# Side-chain swaps in a nanobody against a Pinibacter DUF4138 protein

The target was a DUF4138 domain-containing protein from Pinibacter, possibly a single domain of it.

Target sequence: MKHLFLFLLIASGATSYAQTTADSAIKVSYSSNLPQIKQPAYYLNGQFIGSSLQSINIKMIENITVLKEIDSVNGVQYNGKILITTKANYVPKLISLNEFKFKYTNIADKSVLFMIDGGIVNADYDKYLVDENNVFHVFVDEVNNPKEKLRLVVVKLLTKTDENIKNYNEVRIRSLGVPVKQ

Starting nanobody, numbered sequentially along the chain: QVQLVESGGGPVEAGGSLRLSCAASGRTDDSLVLAWFRQAPGKEREFLSVLFWSLNITSIADSVKGRFTMSRDPAKITVYLQMNGLKPEDTAVYYCAAISLYNPGLNIEPEAFYDWGQGTQVTVSS

Modelled complex:
């Protein structure tokens, strides 16, 4: 679930069960207390992809069909089906997130955390497919909490949205001292 | 926050046609997805159709395919539901709803949609 989606759920009604000490400042919301909305199963050109529209280049979509029926894939129940076809001149290059890590990075760590466009991916990384043609930047970062002896490698993917490319160029140009125009 | 205003409901005789409109305003960007739902008395909200605004792609539920079509007017961020061959069982309140294209909860359950219009009544008489 995306951070923006969780925030909107809290604003719309989910906040009614998130509790802080009465009259105090900080409100605490737990994702485990939000209504569980099962995701639909996504299919790209007939192939189950274990991911969402975020993982593909939406500009190359020819058609989307939304079906109500409940779907079960590899023992996992999905609420609905999203059938996606691409334009004839576009061939997605689907690989799993773990295959992506192996192909594009030299990370030795067995376990990493994936993020796509700032969102944590909570899935089986051997089965969550991404179109590698839709990724333009990979940032390998490290979360460190030495007191708790926690070290976690984070693989951050940016997809080829106009906003991501603009924001990436703006940050890079600012570090060089030149304003970014978009 | 997308504000949604439905219009075009009313009485109609069986076999007739109506066109519903939903005007969207507020925070409307390229991720905008607009959907039509209906709720008959004593029933749960039923998904009818969805339009992906930036892509101009629609999907229609099988229960109304061939009778209902969804379209847009890009000049005024408005979607339409053209309803033909209306039957008494189409009597319901019709709702427009909004969600983001990138929302991982993008499904046909009403709970996944952020913003709702007030609804417009359609009554089909025999």

Binding was never measured; all structures and outcomes here are computed predictions.

## N to D at position 107

Swapping N to D at position 107 in CDR3 gave a far worse predicted binder than the starting design. N107 had hydrogen-bonded to the backbone of target K38 and rested against target P40; aspartate kept only the latter contact. Its carboxylate cannot donate a hydrogen bond as the amide can, which may explain the loss.

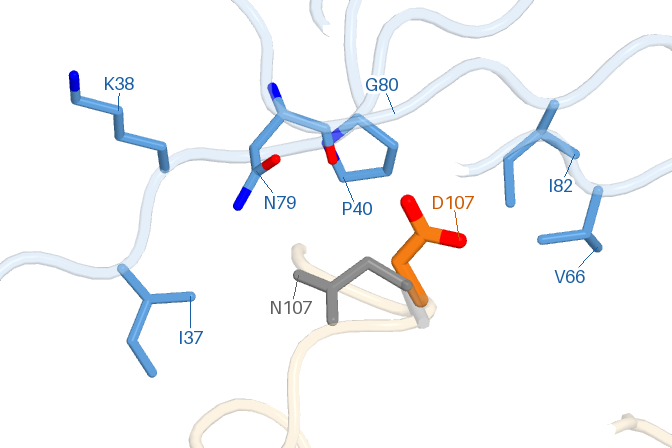
N to D at position 107 near target K38, P40 and N79, with the old side chain gray, the new one orange and target residues blue. Only one of the repeated predictions is pictured each time, with dashes for its possible hydrogen bonds; the text counts only contacts that most of the models share.

## P to Y at position 104

In the model, P to Y at position 104 appeared to compromise binding. This CDR3 proline had lain against target M1 and K2, whereas tyrosine only grazed target Q39. The pose shifted, trading contacts elsewhere, possibly because proline's rigid ring had helped shape the loop.

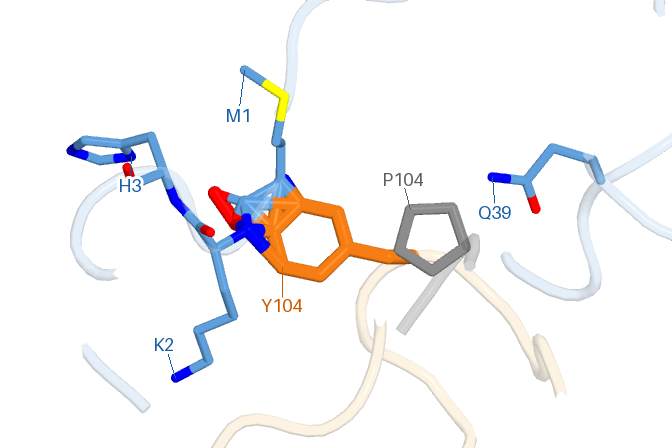
P to Y at position 104, with target M1, K2, H3 and Q39.

## T to F at position 58

With T to F at position 58 in CDR2, predicted affinity fell sharply. Threonine had only brushed target I64, and phenylalanine made no lasting target contact. The contacts did not explain so large an effect.

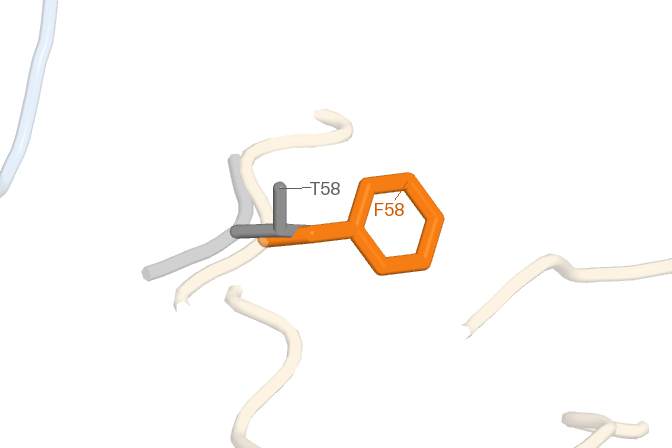
T to F at position 58, with no target residue near enough to draw.

## I to F at position 108

The design with I to F at position 108 in CDR3 was predicted to bind better and became the running best. Isoleucine had contacted target V66 and K68. Phenylalanine kept V66, reached target I82 and formed a backbone hydrogen bond to K68. Binder F47 also met K68, while binder V50 and F52 left V66, so the gain may have reflected local rearrangement rather than the ring itself.

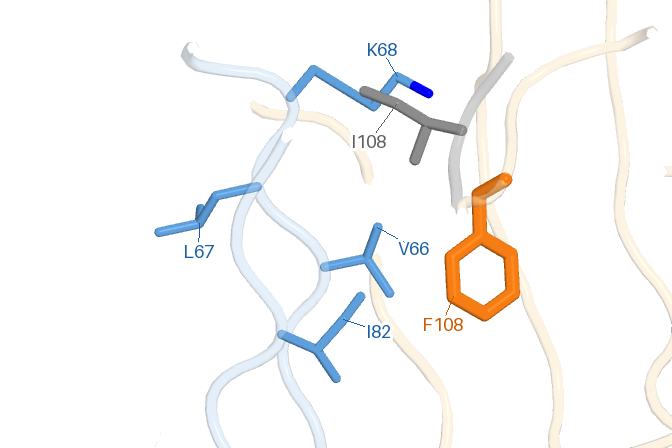
I to F at position 108, with target V66, K68 and I82.

## S to Y at position 59

S to Y at position 59 in CDR2 appeared to compromise predicted binding severely. Serine had sat against target T65 and V66, hydrogen-bonding to the V66 backbone. Tyrosine bonded to the backbone of target I64 and T65 instead, and the pose shifted, separating binder F47 from V66 and binder I57 from I64. A small hydroxyl side chain probably fitted this strand better.

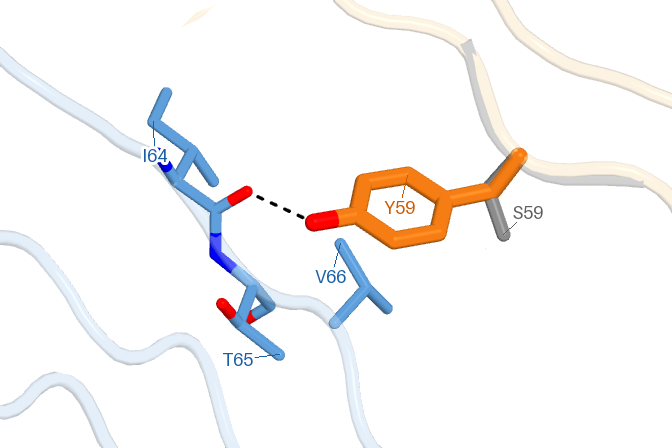
S to Y at position 59 beside target I64, T65 and V66, with the old binder laid onto the new pose.

## L to I at position 101 and G to F at position 105

Two CDR3 swaps, L to I at position 101 and G to F at position 105, together raised predicted affinity, and both were carried forward. I101 preserved leucine's hydrophobic contacts with target L53 and I58. Where glycine had scarcely reached target Q39, F105 spread across target I10, I37, K38 and Q39. The pose moved, and binder P104 gained a backbone hydrogen bond to target Y42. The added aromatic surface was a plausible cause, but neither swap was tested alone.

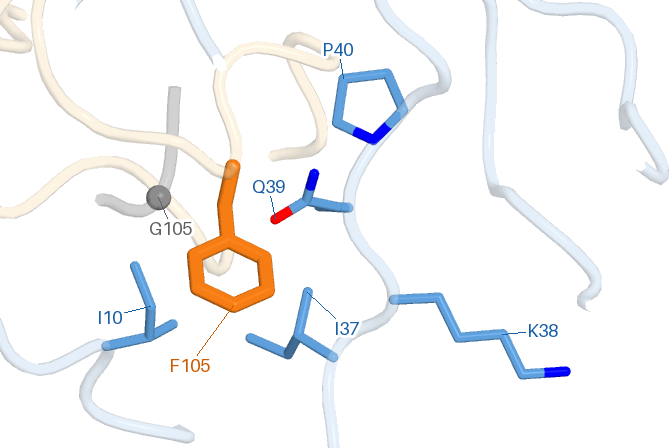
G to F at position 105, with target I10, I37, K38, Q39 and P40.

## Y to W at position 102

The design with Y to W at position 102 in CDR3 was predicted to bind about as well as the running best and was not kept. Tryptophan retained tyrosine's contacts with target Q54 and I58 and added target L53. Either aromatic ring seemed adequate for this partly hydrophobic patch.

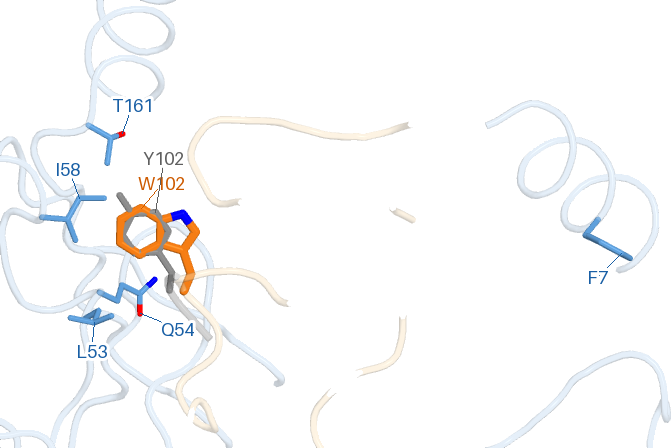
Y to W at position 102, with target L53, Q54 and I58.

## F to I at position 105 and L to A at position 106

In the model, F to I at position 105 with L to A at position 106 appeared to weaken binding. Isoleucine gave up the ring's contacts with target I10, I37, K38 and Q39, while position 106 touched the target only lightly before and after. The pose changed, breaking hydrogen bonds from binder P104 to target Y42 and from binder N107 to target K38. The smaller side chains may have supported CDR3 less well, though their effects could not be separated.

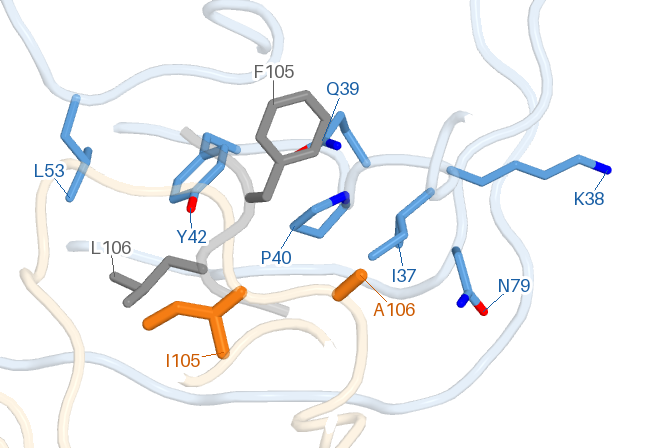
F to I at position 105 and L to A at position 106, with target I37, K38, Q39, P40 and Y42.

## N to L at position 103

With N to L at position 103 in CDR3, predicted affinity fell. N103 had made a backbone hydrogen bond to target Y42; leucine held no stable target contact. In the altered pose, binder I101 left target L53 and binder Y102 left target Q54. Because the lost bond involved backbone, asparagine may have mattered through loop shape.

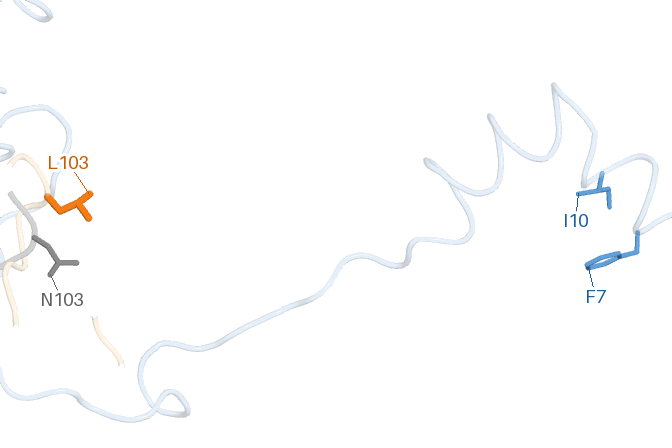
N to L at position 103, with target F7 and I10.

## S to L at position 54

The design with S to L at position 54 in CDR2 roughly matched the running best in predicted binding and was set aside. Serine had just skimmed target I58, whereas leucine lay against both I58 and target K59. Extra nonpolar contact here brought no evident benefit.

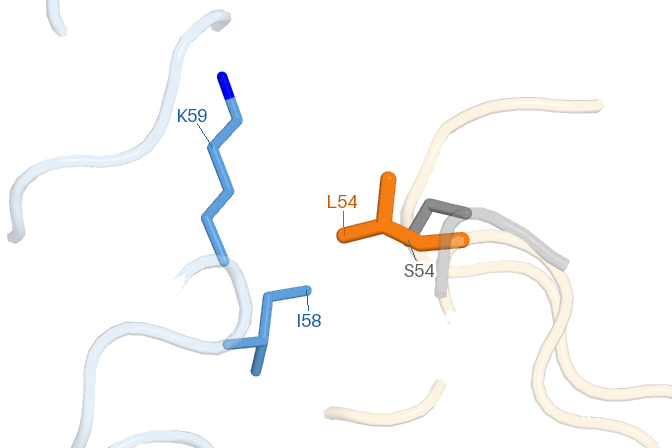
S to L at position 54, with target I58 and K59.

## R to Q at position 27 and I to G at position 57

R to Q at position 27 in CDR1, with I to G at position 57 in CDR2, appeared to compromise modelled binding severely. Arginine had only grazed target K2 and F5, while isoleucine had rested on target N63. Neither replacement held a target contact, and the pose moved. Losing isoleucine's bulk was the likelier cause, although this design could not establish that.

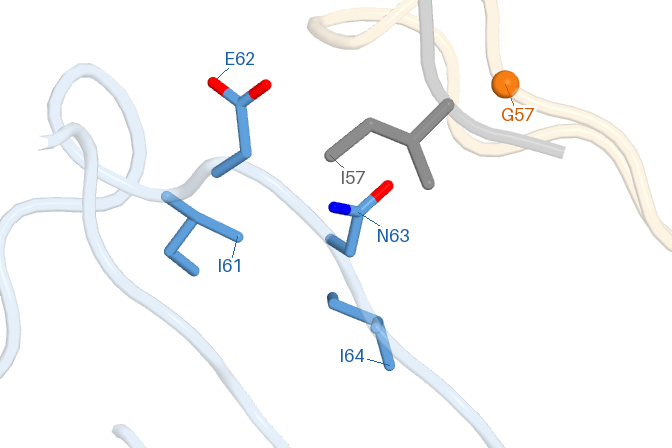
I to G at position 57, with target I61, E62, N63 and I64.

## F to I at position 108

When F to I at position 108 restored the original residue, predicted affinity held about steady, and the running best kept phenylalanine. Both side chains contacted target V66. Isoleucine lay against target K68 without the backbone hydrogen bond, and the shifted pose lost binder E109's salt bridge to K68, while binder V50 regained V66. Phenylalanine's earlier advantage apparently depended on the surrounding sequence.

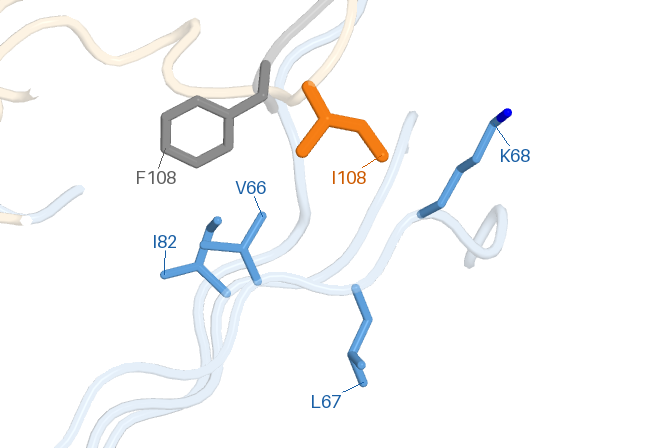
F to I at position 108, with target V66, K68 and I82.

## I to A at position 57

The design with I to A at position 57 was predicted to bind far worse than the running best. Alanine hardly reached target N63, where isoleucine had sat. This single swap suggested that the strand needed a sizeable side chain opposite it, and that losing isoleucine could account for the earlier glycine result.

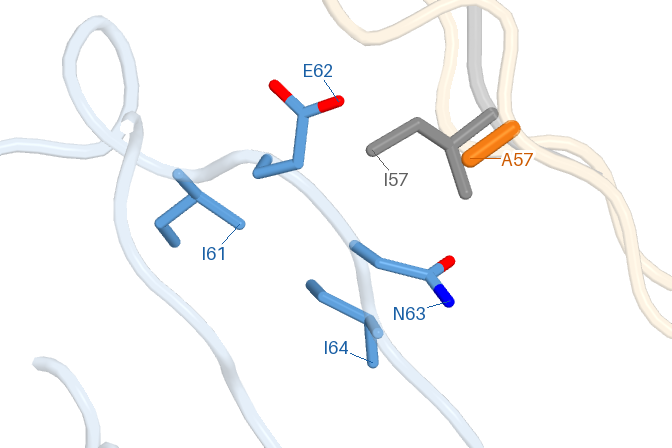
I to A at position 57, with target I61, E62, N63 and I64.

## F to G at position 108

In the model, F to G at position 108 appeared to boost binding, and this design became the running best. Glycine gave up the contact with target V66 and the backbone bond to target K68, which it now only brushed. Meanwhile, binder F47 regained V66 and binder L106 settled against target L53. Glycine's flexibility may have let these neighbors seat better; the phenyl ring was evidently dispensable.

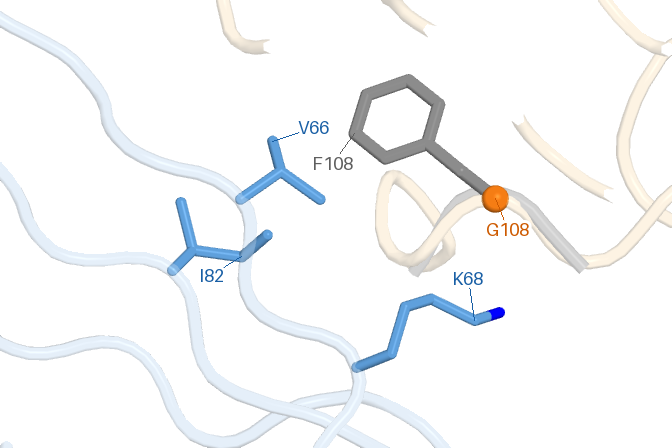
F to G at position 108, with target V66, K68 and I82.

## F to G at position 105 and L to G at position 106

With F to G at position 105 and L to G at position 106, predicted affinity fell steeply, and the model could not place the binder reliably. F105 had covered target I37, K38 and Q39, and L106 had met target L53. Removing both side chains near G108 probably left CDR3 too flexible and short of hydrophobic surface.

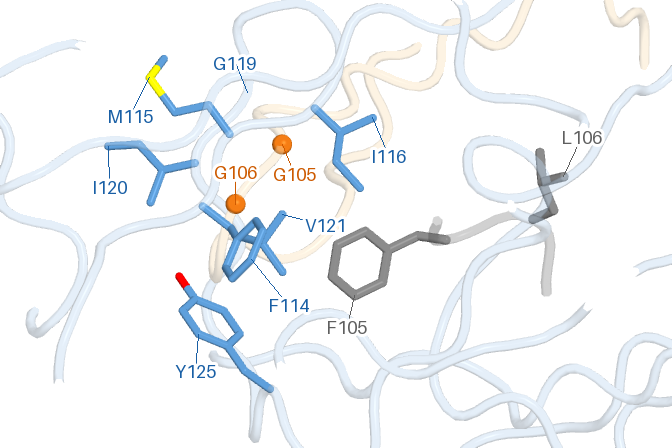
F to G at position 105 and L to G at position 106, laid onto the earlier pose, with target F114, M115, I116 and I120.

## L to Y at position 55

The design with L to Y at position 55 in CDR2 was a worse predicted binder than the running best. Leucine had contacted target I61. Tyrosine added target I58 and I64 and hydrogen-bonded to the I58 backbone, but binder F47 lost target V66 and binder E109 lost its salt bridge to target K68. Accommodating the ring may have cost more than it gained.

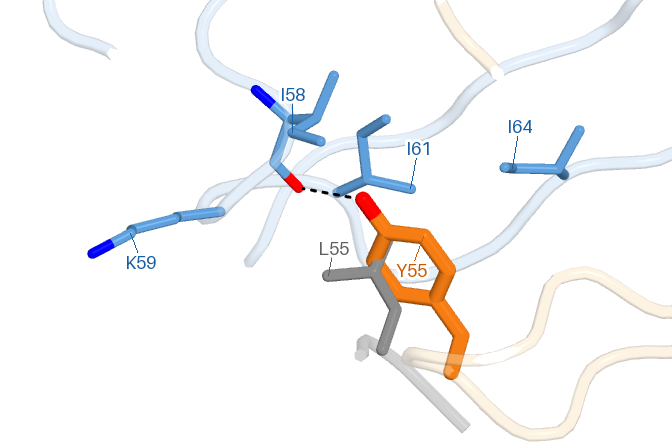
L to Y at position 55, with target I58, K59, I61 and I64.

## The final design and the target's preferences

The best design overall carried L to I at position 101, G to F at position 105 and I to G at position 108. It was predicted to bind far better than the start, with a confidently modelled interface.

Final sequence: QVQLVESGGGPVEAGGSLRLSCAASGRTDDSLVLAWFRQAPGKEREFLSVLFWSLNITSIADSVKGRFTMSRDPAKITVYLQMNGLKPEDTAVYYCAAISIYNPFLNGEPEAFYDWGQGTQVTVSS

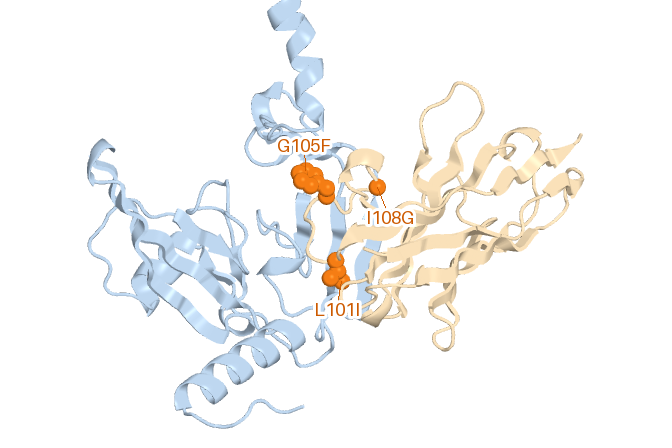
The final complex, with the target pale blue, the binder pale orange and side chains differing from the start as orange spheres.

The predictions favored a binder that covered the target's I61 to V66 stretch with hydrophobic F47, F52, L55 and I57, alongside a small, hydrogen-bonding S59. In CDR3, they favored aliphatic I101 and L106 and an aromatic residue at 102 against the target's L53, Q54 and I58 patch, with F105 over target I37 to Q39. Binder N107 and E109 supplied polar links to target K68 and N79, while N103, P104 and G108 probably served loop shape.

The predictions disfavored shrinking position 57, trimming 105 and 106 together, aspartate at 107, leucine at 103, and the aromatic swaps tried at 55, 58, 59 and 104. Added contact alone did not reliably improve predicted binding, particularly when existing contacts were displaced.